Scientist: The target is a bacterial DUF5678 domain-containing protein: MAQQHQIPPVIMEEMTDPEELAKAQIQDARFDRNWTWFKTHSAEVYAHRGKCICVAGEELFVADTPEEVVALSEAAHPEDDGRLVQYIPKEKAVRIYANFR

The starting antibody Fv is: VH: DVQLQESGPSLVKPSQTLSLTCSVTGDSDSSYPLSWIRKFPGNRLEYMGYVDAEGDAYYNPSLKSRISITRDTSKNQYYLDLNSVTTEDTATYYCANPFKSYWGQGTLVTVSA VL: DIVLTQSPATLSVTPGNSVSLSCRASQSIVENLHWYQQKSHESPRLLIKFAKRLASGIPSRFSGSGSGTDFTLSINSVETEDFGMYFCQQSLQLPYTFGGGTKLEIK

A model of the two together, with the target as the first chain:
């Protein structure tokens, strides 16, 4: 009789259409791959100071505006609905390491 | 999965430094960028800054001269220091990863004489 | 900074009716707009990510629309547990910013 936490009564949340759930899962997977690419290539990404970047199809695109960079990425990867778009700051943040508090 | 937990004092006197710790358990890579966000009385939210996976920090310009965000990766701990506080710094402070929408439970800090 | 303007500030609704909440950005953020629900003494709860994507575990009565500068959160057939504060947040440009919130309350 193991309970990890109090379980509420039957919830009133509607079940999502299975076809829409599968579509959302595919989108999430595409975004996660682009996020992972962004995270593991951050030195390359942050070199583009003051620009907008997009990661789509695990490929980096760079432009001056978010609309331009989305257009570039859509042209190259029209089926990637999980693109990651960011403005890269012009100023480098101060790097700080703390040993202890 | 990632869990975030804020800790620190609940009361700080004006002119002192507010210091908070965020402890991260689980997949620490998913915690970046590790951000500090505060909610003022009256429900206004402010993004304070972050530290990223390379150890670089960003600070909101409204706080730049007063704020420091640092980390100790060996402890999976992240720190917020806010200098020279006033009563206007009274807020609930959260550590979070906005890209993955992980949030700590929040800690209320009151700045009062 | 990118300013997010939410309207209305307060929205009174009878349970069972549907509502729409507005978030307007001061410049294009493409689809980098997220919606949160926050009840008293709780952390924000993600509802919609990237303008239109329903977050995990969120009921399908919530939906998001818009891109660029005009965004809408829709709640079809409001339930009593839906009352609380709603915030939009942009994640395109630092500093990331939040809207001022819409309070959803029982009519």
């Amino acid at each position: 009789m193991a309970q990890q936490h109090q379980i509420p009564p039957v919830i009133m949340e509607e079940m999502t259409d299975p076809e829409e759930l599968a579509k959302a899962q595919i989108q999430d997977a595409r975004f996660d791959r682009n996020w992972t690419w962004f995270k593991t290539h951050s030195a390359e990404v942050y070199a583009h100071r003051g620009k907008c970047i997009c990661v789509a199809g695990e490929e980096l695109f760079v432009a001056d505006t978010p609309e331009e960079v989305v257009a570039l990425s859509e042209a190259a990867h029209p089926e990637d609905d999980g693109r990651l778009v960011q403005y890269i700051p012009k100023e480098k943040a101060v790097r700080i390491y703390a040993n202890f508090r | 999965d990632v869990q975030l937990q804020e800790s620190g004092p609940s009361l700080v006197k004006p002119s002192q430094t507010l210091s908070l710790t965020c402890s991260v358990t689980g997949d620490s890579d998913s915690s970046y960028p590790l951000s500090w966000i505060r909610k003022f009385p009256g429900n206004r939210l402010e993004y304070m800054g972050y530290v990223d996976a390379e150890g670089d920090a960003y600070y909101n310009p409204s706080l730049k001269s007063r704020i420091s965000i640092t980390r100790d990766t060996s402890k999976n701990q992240y720190y917020l220091d806010l200098n020279s506080v006033t009563t206007e710094d009274t807020a609930t402070y959260y550590c979070a990863n906005p890209f993955k929408s992980y949030w700590g439970q929040g800690t209320l800090v009151t700045v009062s004489a | 900074d990118i300013v997010l303007t939410q309207s209305p500030a307060t929205l009174s609704v009878t349970p069972g009716n549907s509502v729409s909440l507005s978030c307007r950005a001061s410049q294009s953020i493409v689809e980098n707009l997220h919606w949160y629900q926050q009840k008293s003494h709780e952390s924000p709860r993600l509802l919609i990510k990237f303008a239109k994507r329903l977050a995990s575990g969120i009921p399908s009565r919530f939906s998001g629309s818009g891109s660029g500068t005009d965004f809408t959160l829709s709640i079809n057939s409001v339930e009593t547990e839906d009352f609380g504060m709603y915030f939009c947040q942009q994640s395109l440009q630092l500093p990331y910013t939040f809207g001022g919130g819409t309070k959803l309350e029982i009519k």

Where does it sit?

Colleague: The heavy chain (HC) lies against the target's helix around W35 and its tail around R95. The light chain (LC) covers target F31, P66, E67 and the V85–Y87 strand. Numbering is sequential along each chain, and residues without HC or LC belong to the target. Every structure and binding effect here is computed, and none is measured.

Scientist: What does LC S28→T do? That CDR-L1 serine hydrogen-bonds to E67.

Colleague: It is predicted to strengthen binding, so this becomes the parent sequence. The threonine packs against E67 instead, while LC V30 loses that contact. The added methyl may suit the helix surface.

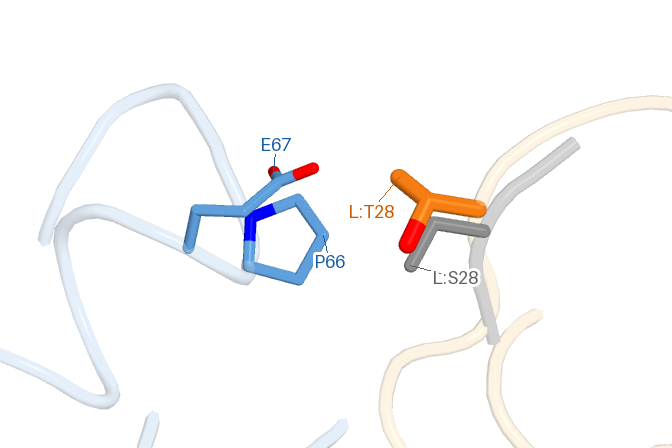
LC S28→T beside target P66 and E67, with the old side chain gray, the new one orange and target residues blue. The close-ups each come from a single predicted structure, whose polar contacts are dashed; the text follows the consensus of the predictions, so the two can differ.

Scientist: And LC L54→F, in CDR-L2, where the leucine has no lasting target contact?

Colleague: Predicted binding is essentially unchanged. The phenylalanine finds no partner either, and the parent sequence stays.

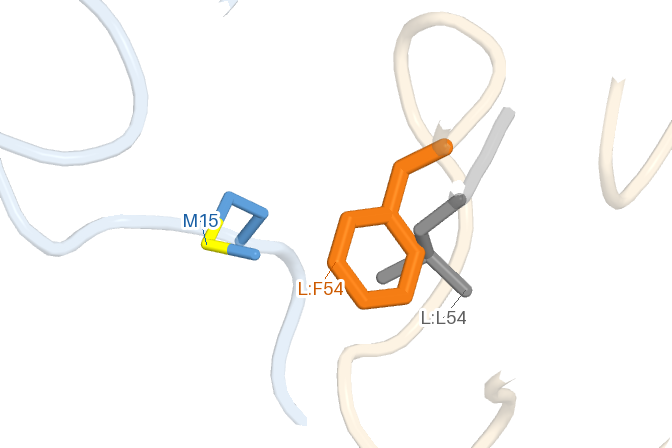
LC L54→F near target M15.

Scientist: Take HC P33→M/LC L92→K. The CDR-H1 proline rests on W35. The CDR-L3 leucine contacts P66, V85, Q86 and Y87, and pairs its backbone with Y87.

Colleague: This mutant is predicted to bind far more weakly and is dropped. It has no reliable pose. A charge in the leucine's largely nonpolar pocket could be costly, but the two mutations can't be separated.

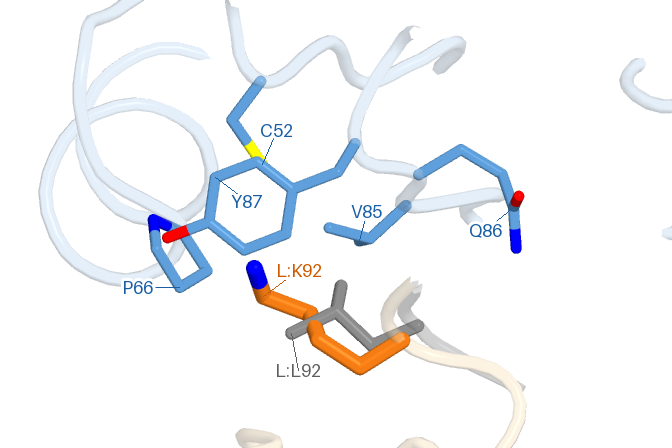
LC L92→K laid onto the earlier pose, with target C52, P66, V85, Q86 and Y87.

Scientist: What about LC V30→Q? The CDR-L1 valine sits against P66.

Colleague: Predicted binding is greatly reduced, with no dependable pose, so valine stays. A longer, polar side chain probably fits poorly against the proline ring.

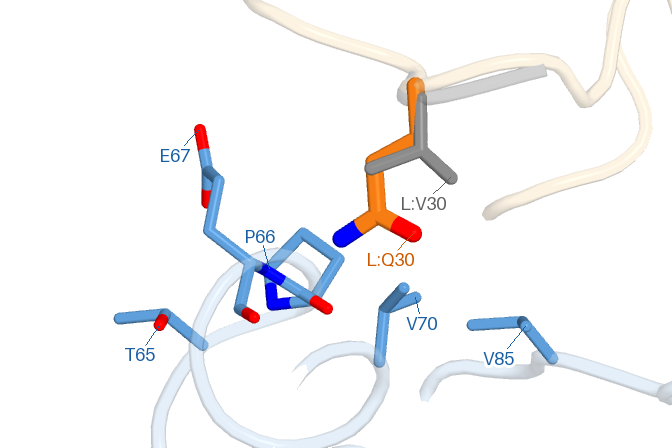
LC V30→Q laid onto the earlier pose, with target T65, P66, E67, V70 and V85.

Scientist: How does HC P33→W/LC R53→V/LC Y96→G fare? The proline touches W35, the CDR-L2 arginine lies along Q27, and the CDR-L3 tyrosine hydrogen-bonds to Q86.

Colleague: The combination is predicted to weaken binding and isn't kept. The pose shifts: the tryptophan reaches W35 and F38, the valine still meets Q27, and HC A57, HC Y58 and HC Y59 gain contacts. Glycine loses the Q86 bond, which may outweigh those gains.

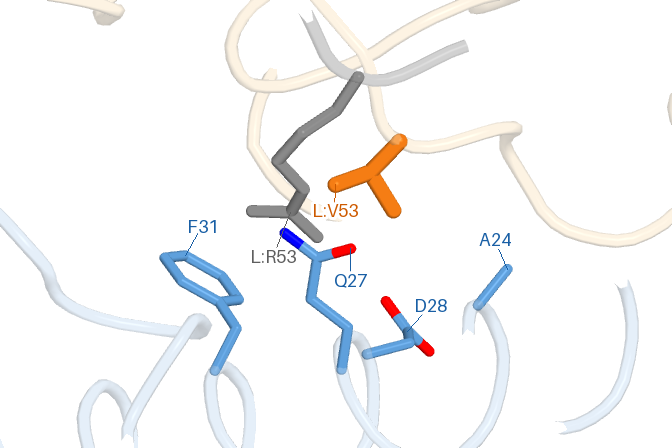
LC R53→V with target A24, Q27, D28 and F31.

Scientist: Consider LC E31→W/LC N32→I/LC K49→Y. In CDR-L1, the glutamate grazes R83 and the asparagine hydrogen-bonds to the V85 backbone. The framework lysine forms a salt bridge with D28.

Colleague: Predicted binding falls sharply, so the parent sequence stands. In a different pose, the tryptophan lies on C52, P66 and Y87, the isoleucine meets Y87, and the tyrosine has no stable contact. The lost polar pairings may have helped position the LC.

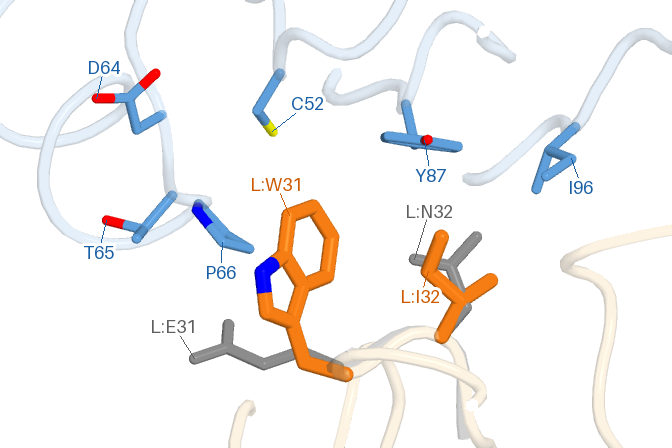
LC E31→W/LC N32→I, with the old binder laid onto the new pose, near target C52, P66 and Y87.

Scientist: And HC D56→N/LC S91→P/LC Y96→V? The CDR-H2 aspartate forms salt bridges with K92 and R95. In CDR-L3, the serine's backbone and the tyrosine both hydrogen-bond to Q86.

Colleague: That mutant is predicted to bind more weakly and is set aside. Proline keeps the backbone bond, but the neutral asparagine only brushes R95 and valine loses Q86. LC N32 also loses its V85 bond. Any of these losses could contribute.

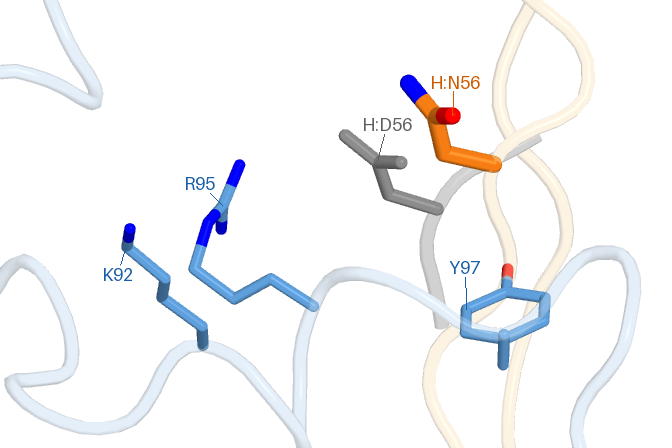
HC D56→N with target K92, R95 and Y97.

Scientist: What happens with HC Y32→S/HC A53→G? The CDR-H1 tyrosine hardly reaches W35, and the CDR-H2 alanine has no consistent contact.

Colleague: Predicted binding is improved, and both mutations enter the parent sequence. Neither new residue holds a target contact, so the contacts don't explain the gain.

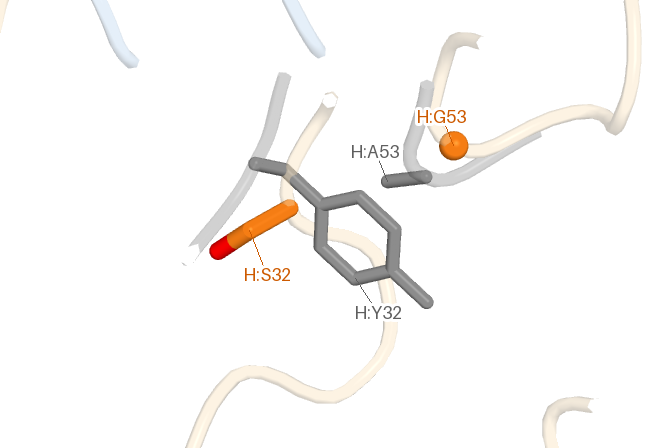
HC Y32→S/HC A53→G, with no target residue close enough to be drawn.

Scientist: What about LC Y96→L alone? The tyrosine now both hydrogen-bonds to Q86 and presses against it.

Colleague: It is predicted to weaken binding, so tyrosine stays. Leucine loses Q86, and so does the LC S91 backbone, although HC D52 and HC E54 gain contacts. Like glycine and valine, leucine lacks the tyrosine's reach and hydroxyl, which probably matter here.

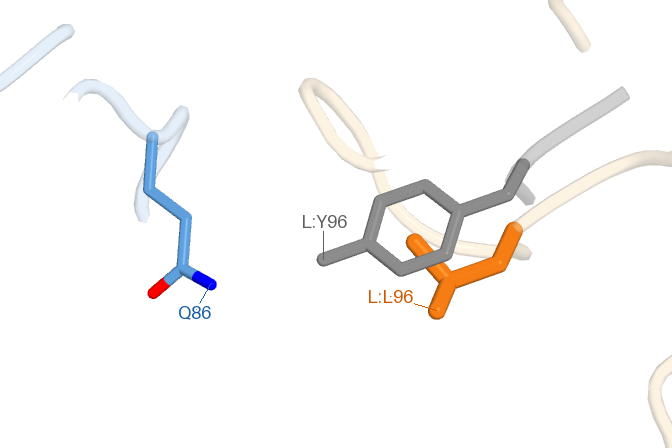
LC Y96→L with target Q86.

Scientist: Suppose HC G53→A restores the alanine, where glycine has no lasting contact.

Colleague: Predicted binding is about the same, and the parent sequence keeps glycine. Alanine just skims K39 and S42, while HC Y58 picks up Y46 and P89. Glycine therefore seems unlikely to explain the earlier gain by itself.

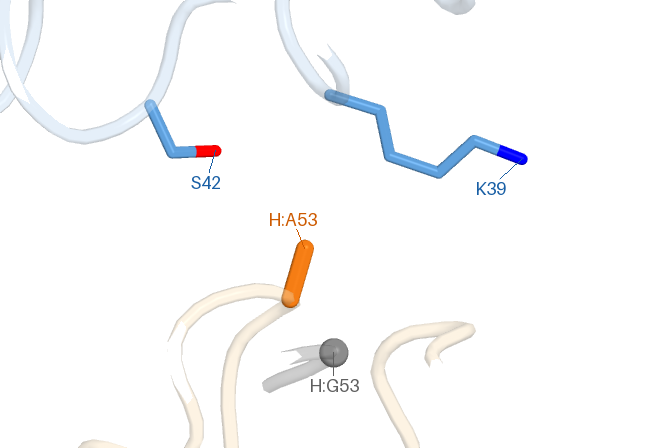
HC G53→A with target K39 and S42.

Scientist: How about HC S32→Y/HC E54→D/HC P98→L? The serine and the CDR-H3 proline make no regular contact. The CDR-H2 glutamate hydrogen-bonds to S42 and, through its backbone, to R95.

Colleague: This mutant is predicted to bind more tightly and becomes the parent sequence. The restored tyrosine now lies on F31 and W35 and hydrogen-bonds to target D32. The new aspartate and HC D52 both form salt bridges with K39, while the leucine stays clear of the target. Backbone bonds also form from HC S31 to W35 and HC G55 to I96, though HC Y50 loses its bond to Y46. The shorter acid or altered CDR-H3 may let the loops settle differently, but no single mutation can take the credit.

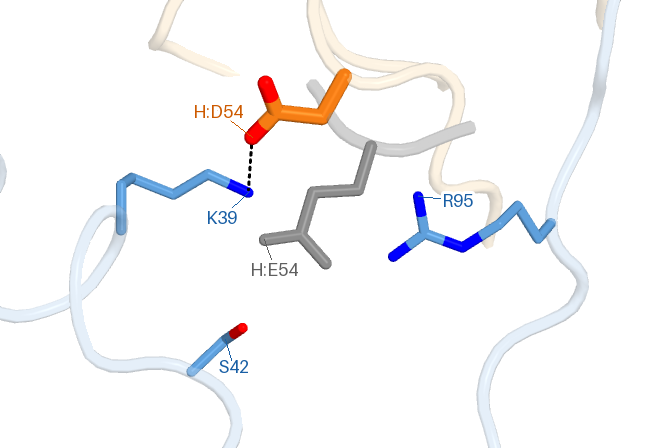
HC E54→D with target K39, S42 and R95.

Scientist: And LC N32→F/LC L92→V? The asparagine bonds to the V85 backbone, and the leucine nestles among P66, V85, Q86 and Y87.

Colleague: Predicted binding is much reduced, so neither is kept. Phenylalanine contacts V70 and V85 but cannot make the hydrogen bond. Valine keeps the Y87 backbone pairing yet packs only against P66 and V85. LC R53 also loses its bonds to Q27 and D28. Extra nonpolar bulk at one position apparently can't offset these losses.

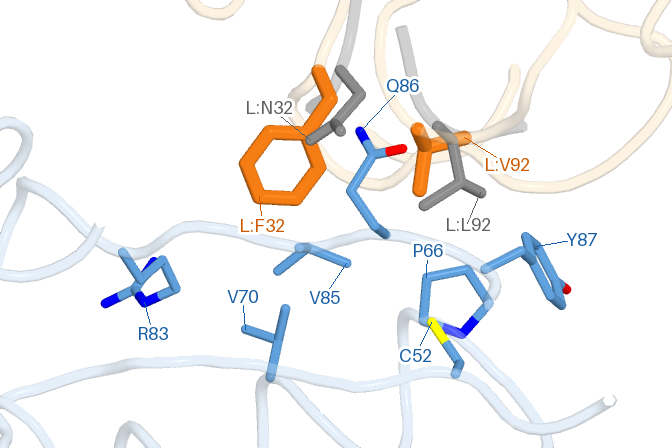
LC N32→F/LC L92→V with target P66, V70, V85, Q86 and Y87.

Scientist: Take HC S31→I/HC Y32→A/HC Y59→R. In CDR-H1, the serine's backbone bonds to W35, and the tyrosine meets F31, D32 and W35. The other tyrosine, in CDR-H2, grazes V94 and I96.

Colleague: Together they are predicted to weaken binding, and the parent sequence holds. Both CDR-H1 positions lose contact, arginine only brushes V94, and the salt bridges to K39 disappear. CDR-H1 may help hold CDR-H2 in place in this pose.

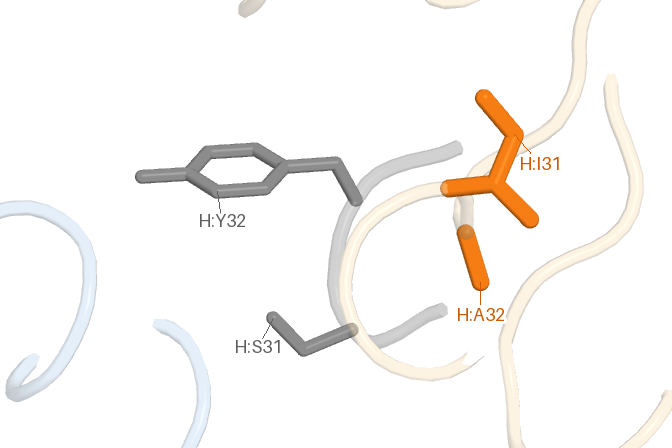
HC S31→I/HC Y32→A, with the old binder laid onto the new pose and no target residue close enough to be drawn.

Scientist: What does LC L92→S/LC Q93→V do? The leucine fills its pocket between P66 and the strand, and the neighboring glutamine rests on Y87.

Colleague: The mutant is predicted to bind much more weakly and is discarded. Both new residues scarcely meet the strand, the pose moves, and CDR-H2 loses its backbone bonds to V94 and I96. Serine is probably too small and polar for the pocket, though valine may share the blame.

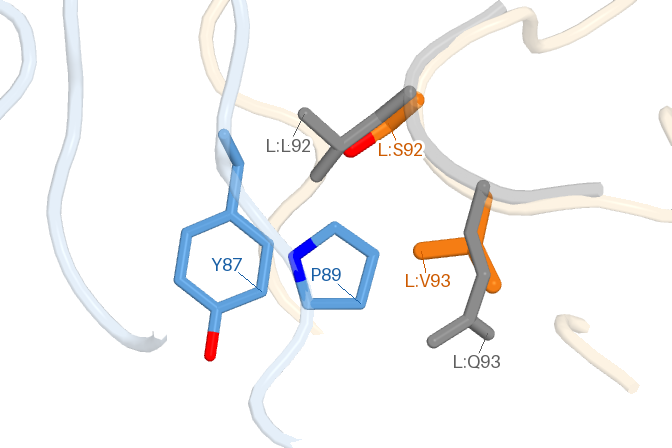
LC L92→S/LC Q93→V, with the old binder laid onto the new pose, near target Y87 and P89.

Scientist: And HC S31→Y/LC F50→E/LC R53→L? The serine's backbone bonds to W35. In CDR-L2, the phenylalanine lies on F31, and the arginine hydrogen-bonds to Q27 and pairs with D28.

Colleague: Predicted binding is reduced, so these are left out. Tyrosine and glutamate make no stable contact, and leucine only skims Q27 and D81. LC E31 gains a salt bridge to R83, but trading an aromatic contact and a positive charge for an acid plausibly suits this acidic helix poorly.

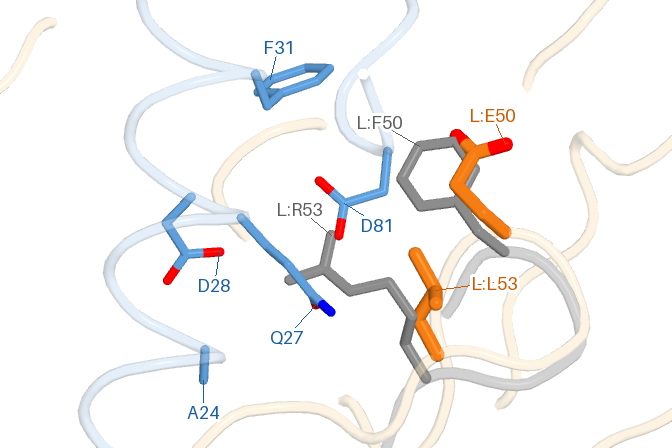
LC F50→E/LC R53→L with target A24, Q27, D28, F31 and D81.

Scientist: Which design comes out best overall?

Colleague: The one carrying HC A53→G/HC E54→D/HC P98→L/LC S28→T. It has a confidently modelled interface and is predicted to bind far more tightly than the start: VH: DVQLQESGPSLVKPSQTLSLTCSVTGDSDSSYPLSWIRKFPGNRLEYMGYVDGDGDAYYNPSLKSRISITRDTSKNQYYLDLNSVTTEDTATYYCANLFKSYWGQGTLVTVSA VL: DIVLTQSPATLSVTPGNSVSLSCRASQTIVENLHWYQQKSHESPRLLIKFAKRLASGIPSRFSGSGSGTDFTLSINSVETEDFGMYFCQQSLQLPYTFGGGTKLEIK

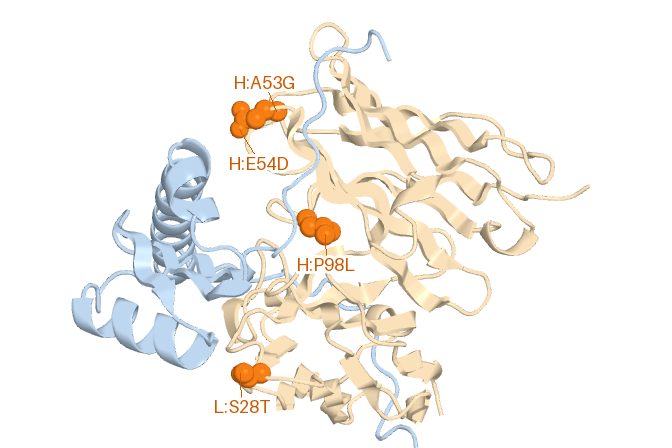
The whole final complex, with the target pale blue, the binder pale orange and side chains that differ from the start as orange spheres.

Scientist: So what does this target want from a binder?

Colleague: Around P66 and the V85–Y87 strand, the predictions favor compact side chains at LC T28 and LC V30, leucine at LC 92, and hydrogen bonds from LC N32 and LC Y96. On F31 and W35 they favor rings: HC Y32, HC P33, HC F99 and LC F50. Charges are complementary, with HC D52, HC D54 and HC D56 around K39, and LC K49, LC R53 and HC K100 facing D28 and D32. CDR-H2 also pairs its backbone with V94 and I96.

The clearest predicted penalties come from glutamine at LC 30 and leucine in place of LC Y96. Replacing LC L92 or LC N32, or removing those charge pairs, also looks best avoided, though that evidence comes only from combined mutations.